The starting design is a 117-residue nanobody that lies with its CDR3 against the strands of its target, a (S)-ureidoglycine aminohydrolase cupin domain-containing protein from Mycobacteriales. Every structure and binding outcome here is a computed prediction, with no experiment behind it.

Target sequence: MTTSTSTSTAVISDARAIELEDWGPLPEATAEPMATAGKKLWTGDGVLEVGLWKCAPGPSRWVFETNESITVLEGRMTVSEEGGQTYDINAGDSAVFAKGWTGTWDIHETILKVYTVF

Starting nanobody: QVQLVESGGGLVQPGGSLRLSCAASRSTVVFYYMGWYRQAPGKERESVASHISGRPPKYADSVKGRFTISRDNAKNTVYLQMNSLKPEDTAVYYCTTREPYSYSSSWGQGTQVTVSS

This is the structural model for those sequences.
């Protein structure tokens, strides 16, 4: 048990230096295995969660059952919405994937991101 | 996180069969992702079989046609049916699951499968 619900403020300082836990290969990967690591930094009621996520290059396919906001700290990827547009997301960019979002992520350089599930 | 308990491992001769089970303890969980991995001595852990809800199951080439992943949602249990076992299948087998809203997977402690004459 490496995370707990907190009633105090959670601050992400120097995110690139935070020690990450091995979260294993990405299940959503559609080709070769893509290693992941991460750390849950804050957990609220229900699905509410804030954390860091690191993922090796490769393609993956997603069907979101919750909303997710991300800010990419390192790396770059291309995200393609099923039946919709394609976006390049680079370090410094933020994106929101609303509940029901279906599409692909194509990670070109190892991603490090802050994520919020709500 | 859900706790996972694997069972069904053991010693079996080449050509034999085993069925591994992976039960979720004390929790009702919607299995979005379920997977079986294995690790032989001195080797990296590798994916054996996996299933994401709404997609076809995926299998490692080395086990395709011999292994089948399945689930029983009423029992919160995932299975791996292993047929035509070979000495190369000898490994500790791990079950993993993930809820749809989380990036971190839950892992069992593993069950040993040994295939030898």
């Amino acid at each position: 048990m490496t995370t707990s619900t907190s009633t105090s403020t959670a601050v992400i300082s120097d995110a690139r230096a935070i020690e990450l836990e091995d979260w294993g290969p990405l299940p959503e990967a559609t080709a070769e295995p893509m290693a992941t690591a991460g750390k849950k930094l804050w957990t609220g009621d229900g699905v509410l969660e804030v954390g860091l996520w690191k993922c090796a290059p490769g393609p993956s396919r997603w069907v979101f059952e919750t909303n997710e906001s991300i800010t990419v700290l390192e790396g770059r990827m291309t995200v393609s919405e099923e039946g919709g547009q394609t976006y390049d997301i680079n370090a410094g960019d933020s994106a929101v994937f609303a509940k029901g979002w279906t599409g692909t992520w194509d990670i070109h350089e190892t991603i490090l991101k802050v994520y919020t599930v709500f | 996180q859900v706790q996972l308990v694997e069972s069904g491992g053991g010693l079996v001769q080449p050509g034999g069969s085993l069925r591994l089970s992976c039960a979720a303890s004390r929790s009702t969980v919607v299995f979005y992702y379920m997977g079986w991995y294995r690790q032989a001595p001195g080797k990296e852990r590798e994916s054996v079989a996996s299933h994401i809800s709404g997609r076809p199951p995926k299998y490692a080439d080395s086990v395709k046609g011999r292994f089948t992943i399945s689930r029983d949602n009423a029992k919160n249990t995932v299975y791996l049916q292993m047929n035509s076992l070979k000495p190369e299948d000898t490994a500790v087998y791990y079950c993993t699951t993930r809820e749809p809203y989380s990036y971190s997977s839950s892992w069992g402690q593993g069950t040993q499968v040994t295939v030898s004459s």

Numbering runs sequentially along each chain, not by an antibody scheme. In CDR3, the binder's Y103 sits among the target's W23, W53, W62 and Y115, flanked by binder Y101 and S104. The binder's Y32, Y33, Y37, I52 and R98 gather around target P25, P27 and E28, while its R55 and K58 reach the target's backbone. Each trial is compared with the parent sequence, the best design up to that point.

## Trial 1: S104L

Does the S104L variant bind the target more tightly than the parent sequence does?

Result: No, it is predicted to bind less tightly. The binder's S104 rests against target W23 and hydrogen bonds to target K40. With leucine, no reliable pose emerges. Leucine cannot make that bond, and a wholly nonpolar side chain may suit this partly charged spot poorly.

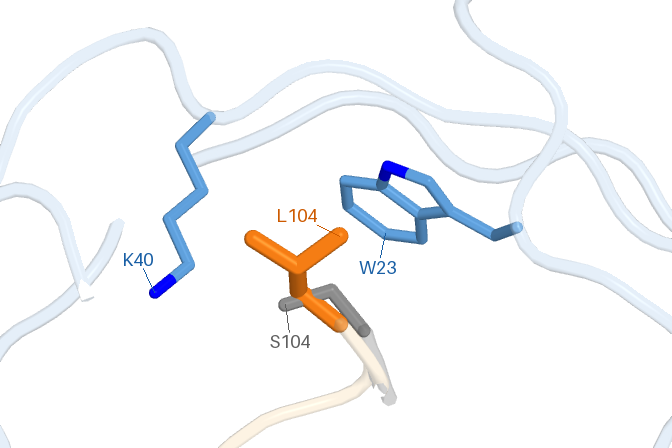
S104L beside target W23 and K40, with the old side chain gray, the new one orange and target residues blue. These views use one predicted model apiece and draw its polar contacts as dashes; a bond that most other predictions lack is treated as absent in the text.

## Trial 2: Y101F

True or false: Y101F makes the nanobody a weaker binder.

Result: False; its predicted binding barely shifts. Tyrosine at this CDR3 position touches target V47, whereas phenylalanine lies against target E65 and T66. The hydroxyl appears dispensable, but removing it brings no advantage, so Y101 stays.

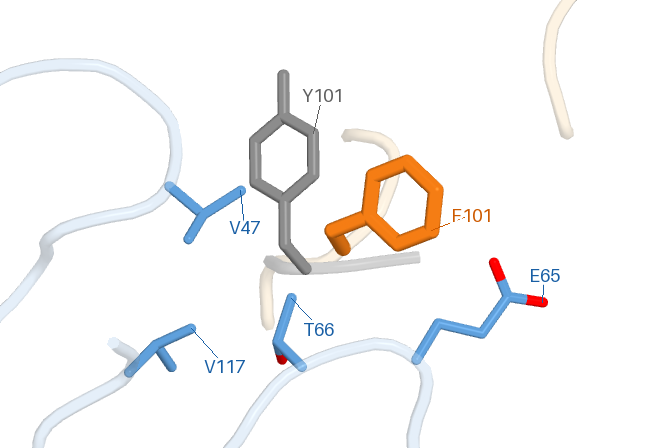
Y101F with target V47, E65, T66 and V117.

## Trial 3: Y33F

Does Y33F make this binder stickier to the target?

Result: No, it is modelled as about equally sticky. Both rings at this CDR1 position pack against target P27. Proline offers a nonpolar face to an aromatic ring, a contact that needs no hydroxyl. The parent sequence keeps Y33.

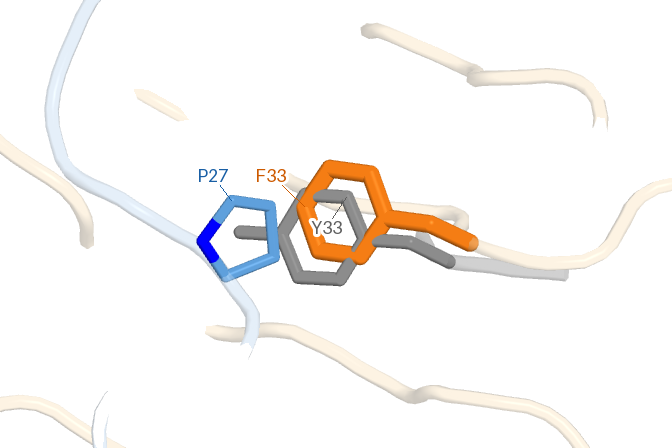
Y33F with target P27.

## Trial 4: R55N

Is the R55N variant likely to gain or lose affinity?

Result: It is predicted to lose affinity. The binder's R55, in CDR2, lies along target R61 and hydrogen bonds to its backbone, despite their like charges. Asparagine removes that repulsion, yet the complex can no longer be modelled with confidence. Perhaps arginine's reach outweighs the cost of its charge.

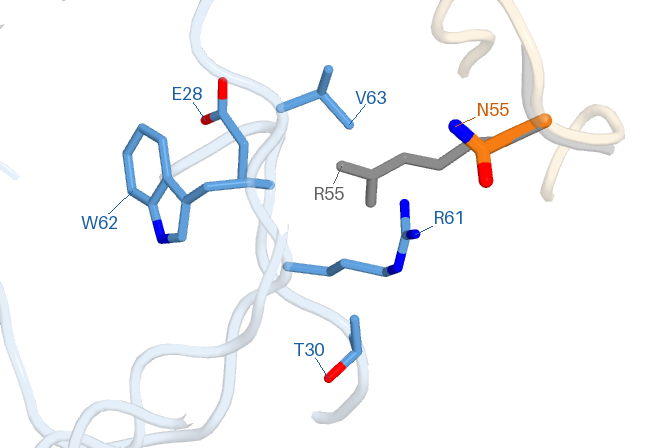
R55N laid onto the earlier design's pose, near target R61, W62 and V63.

## Trial 5: R55S

Does R55S give tighter binding than the parent sequence?

Result: No, the computed binding is less tight, and the pose is uncertain. Serine can form hydrogen bonds, but it is probably too short to replace arginine's contacts with target R61.

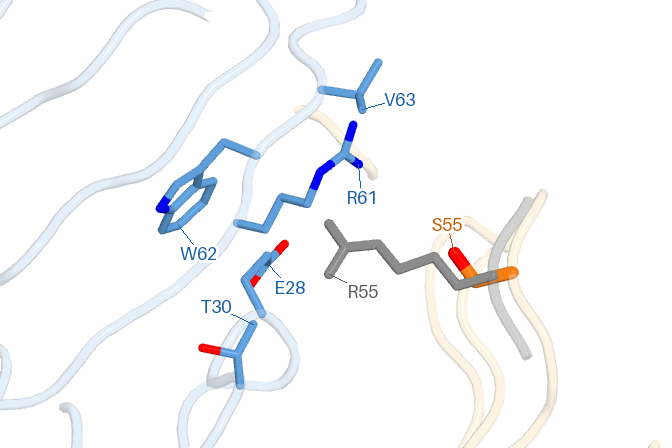
R55S superposed on the earlier design's pose, near target R61, W62 and V63.

## Trial 6: K58Y

True or false: K58Y weakens binding.

Result: True, binding is expected to weaken. The binder's K58, in CDR2, donates a hydrogen bond to the backbone of target A29. The tyrosine variant has no dependable placement, possibly because a bulky ring fits poorly where a flexible amine reaches in.

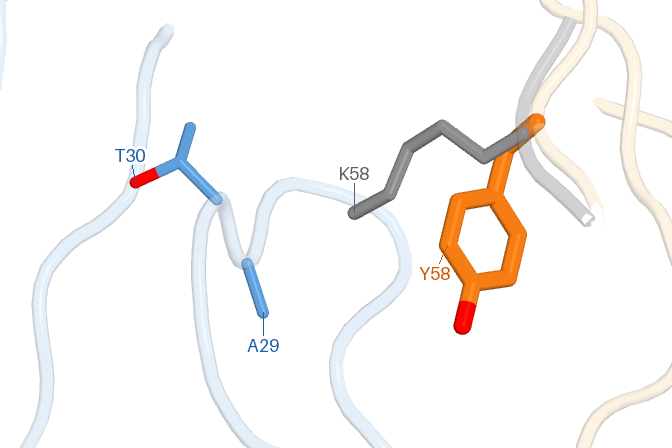
K58Y laid onto the earlier design's pose, with target A29 and T30.

## Trial 7: I52R

Does I52R make the nanobody stickier?

Result: No, it is predicted to be less sticky. The binder's I52, also in CDR2, packs against target P27. Arginine might in principle pair with nearby target E28, but no convincing pose appears. A charged group is probably a poor exchange for nonpolar contact with the proline.

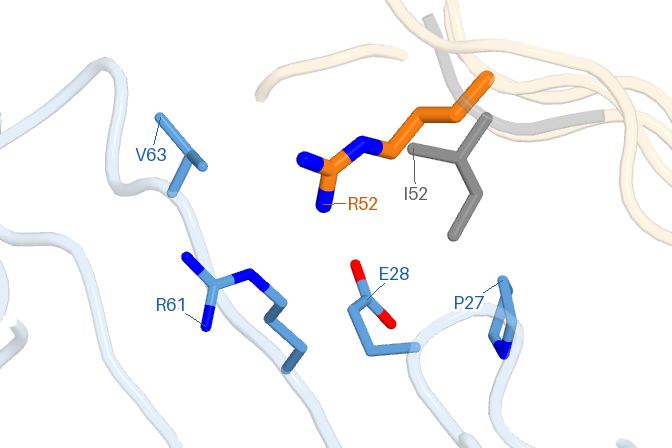
I52R with target P27, E28, R61 and V63.

## Trial 8: Y103H

Should we expect Y103H to gain or lose affinity?

Result: Expect it to lose affinity. The binder's Y103 packs among target W23, W53, W62 and Y115, and both touches and hydrogen bonds to target E68 and K113. Histidine leaves the pose in doubt. Its smaller ring probably cannot fill the aromatic pocket and reach those polar partners at once.

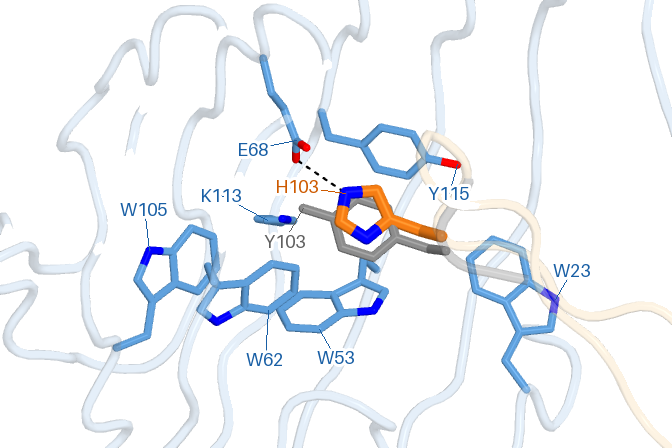
Y103H among target W23, W53, W62, E68, W105, K113 and Y115.

## Trial 9: R55G

Does the R55G variant hold the target more tightly than the parent sequence does?

Result: No, less tightly, by prediction, and without a trustworthy pose. Glycine leaves no side chain to meet target R61, and it may also loosen CDR2.

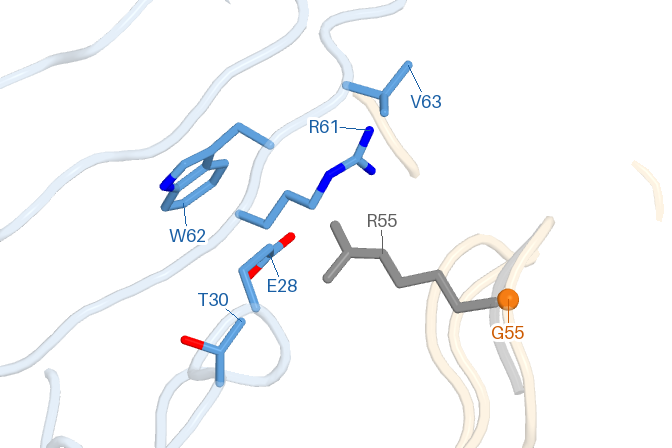
R55G placed on the earlier design's pose, near target R61, W62 and V63.

## Trial 10: R55Q

True or false: R55Q makes a weaker binder.

Result: True, the modelled binder is weaker, and its placement is again unresolved. Glutamine is longer than asparagine or serine, yet apparently cannot stand in for arginine beside target R61. All four replacements are shorter and uncharged, so we cannot separate length from chemistry.

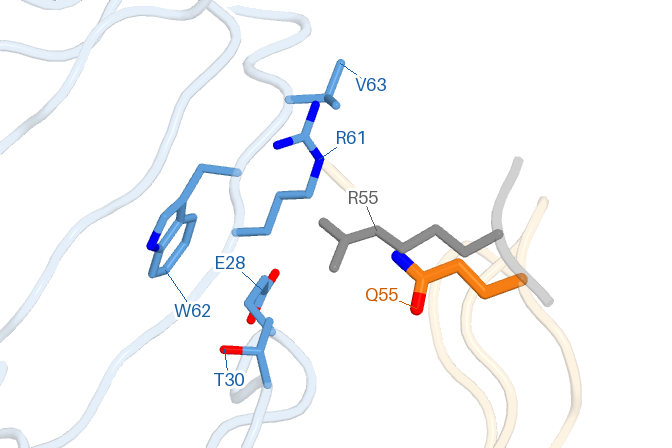
R55Q near target R61, W62 and V63.

## Trial 11: Y101D

Does Y101D make the binder stickier?

Result: No, it is computed to be less sticky. The ring against target V47 gives way to a small carboxylate, and no clear pose is found. Since phenylalanine is tolerated, the likely problem is lost nonpolar surface, a negative charge near target E65, or both.

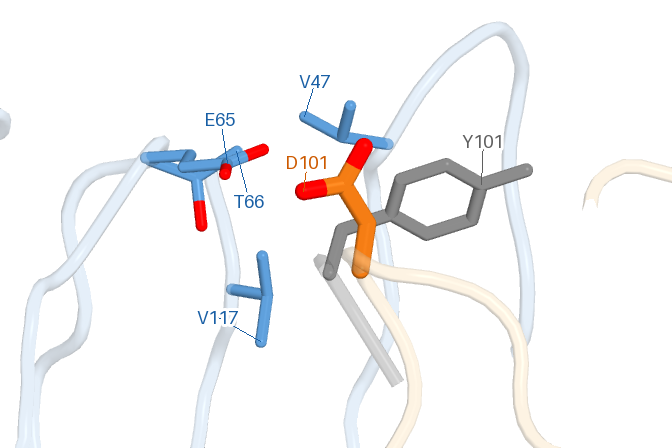
Y101D with target V47, E65, T66 and V117.

## Trial 12: P100Y and S104K

Is a variant carrying both P100Y and S104K likely to gain or lose affinity?

Result: It is predicted to gain affinity, by a large margin. In CDR3, P100 only grazes target E65, whereas Y100 spreads across target V47, E65 and T66. K104 gives up serine's hydrogen bond to target K40 but forms a salt bridge with target E21 and packs against W23 and K40. Unlike leucine, lysine offers a charged tip as well as a nonpolar stem. Elsewhere, binder R98 loses contact with target P27.

Either substitution could explain the gain, and neither is tested alone. Both enter the parent sequence.

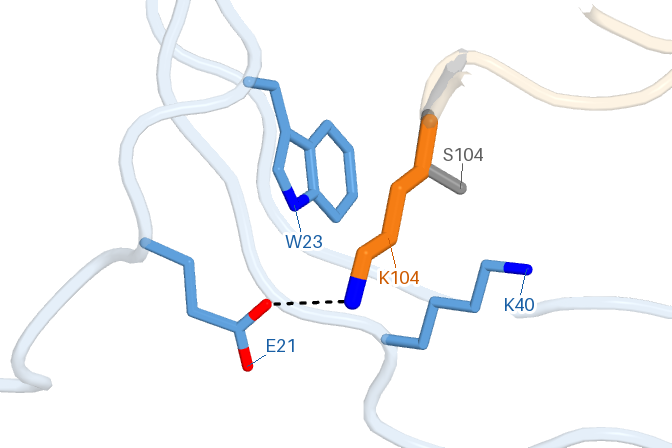
S104K with target E21, W23 and K40.

## Trial 13: I52F

Does the I52F variant bind more tightly than the updated parent sequence?

Result: Yes, it is predicted to bind more tightly. Isoleucine by now touches target P27 and E28, and phenylalanine keeps both partners, plausibly covering them better with its broad ring.

The surroundings shift too. Binder Y32 gains contact with target E65, and binder W107 with target P25. Hydrogen bonds disappear between binder Y32 and target E28, and from binder R55 and K58 to the target backbone, so these bonds seem dispensable in this design. F52 is carried forward.

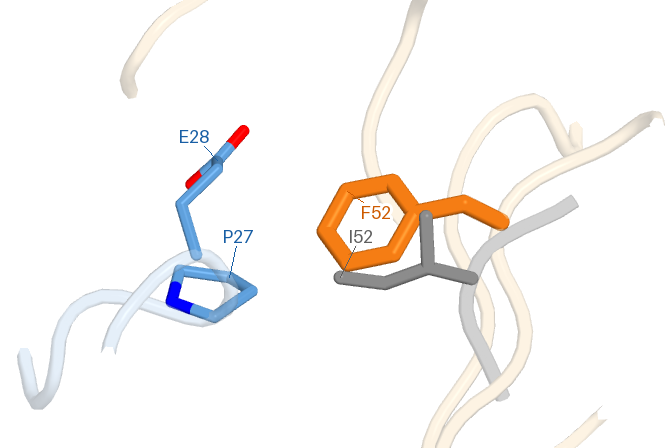
I52F with target P27 and E28.

## Trial 14: F52G

True or false: F52G makes the nanobody a weaker binder.

Result: True, it becomes far weaker in the prediction, with no credible pose. Glycine removes the ring covering target P27 and E28. Taken with the arginine and isoleucine results, this suggests that the position needs nonpolar bulk.

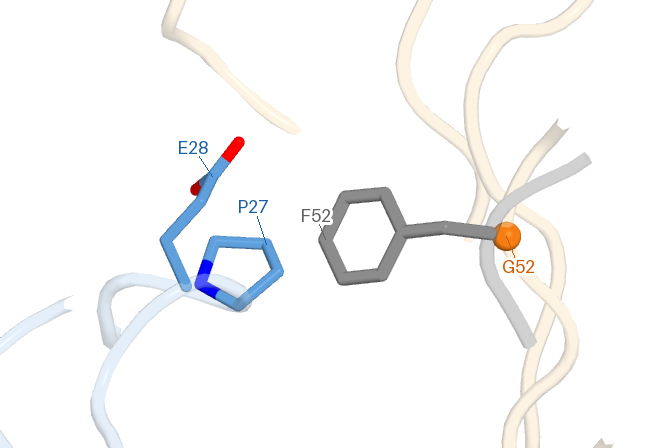
F52G laid onto the earlier design's pose, with target P27 and E28.

## Trial 15: Y101D

Does Y101D make the binder stickier now that Y100 is its neighbor?

Result: No, it is modelled as far less sticky. Aspartate still touches target V47, as tyrosine does, but binder Y100 loses its contacts with target V47 and T66. The ring at 101 may therefore help position its neighbor.

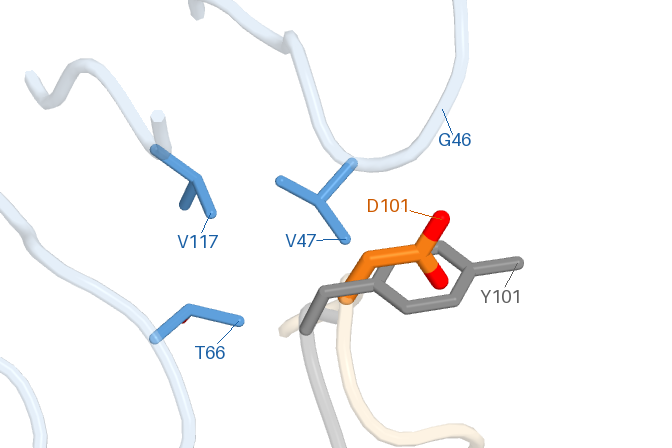
Y101D with target G46, V47, T66 and V117.

## Trial 16: S102T

Is S102T likely to gain or lose affinity?

Result: It is expected to gain affinity. The binder's S102, in CDR3, only brushes target K40, while T102 hydrogen bonds to target E49. Binder K104 also picks up packing against target K40. Both side chains carry a hydroxyl, so threonine's extra methyl may help by orienting it toward the carboxylate. T102 joins the parent sequence.

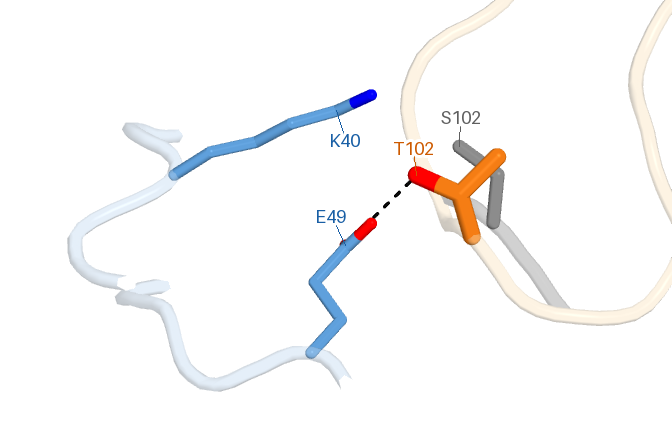
S102T with target K40 and E49.

## Trial 17: M34V

Does the M34V variant bind more tightly than the parent sequence does?

Result: No, its predicted binding is about the same. Neither methionine nor valine at this CDR1 position makes lasting contact with the target, which fits the neutral outcome. M34 stays.

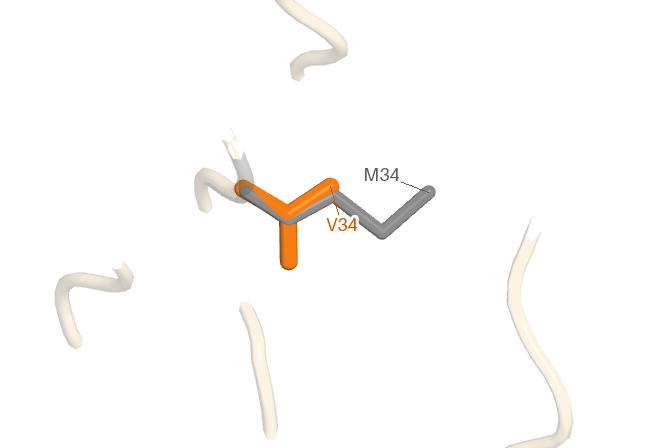
M34V, with no target residue close enough to be drawn.

## What the target wants

The best design overall comes from trial 16 and carries I52F, P100Y, S102T and S104K. Its interface is modelled with confidence, and its predicted binding is far better than that of the starting design.

Final nanobody: QVQLVESGGGLVQPGGSLRLSCAASRSTVVFYYMGWYRQAPGKERESVASHFSGRPPKYADSVKGRFTISRDNAKNTVYLQMNSLKPEDTAVYYCTTREYYTYKSSWGQGTQVTVSS

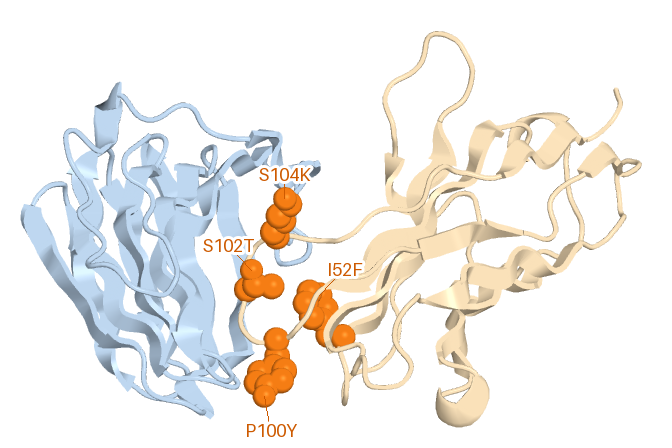
The final complex, with the target pale blue, the binder pale orange and side chains that differ from the start as orange spheres.

The predictions favor an interface centered on CDR3. Binder Y103 fills the target's aromatic pocket and hydrogen bonds to E68 and K113. Beside it, they favor rings at binder 100 and 101 over the target's V47, E65 and T66, threonine at 102 facing target E49, and lysine at 104 reaching target E21, although Y100 and K104 are supported only as a pair.

Around target P25, P27 and E28, the favored binder has phenylalanine at 52, tyrosine or phenylalanine at 33, Y37 against P25, and R98 in a salt bridge with E28. It retains K58 and also R55, which ends up against target V63.

The predictions disfavor aspartate at binder 101, histidine at 103, leucine at 104, arginine or glycine at 52, tyrosine at 58, and the short or neutral polar replacements tried at 55. Overall, they favor aromatic rings on this target's nonpolar patches, with polar groups placed to meet the charged residues around them.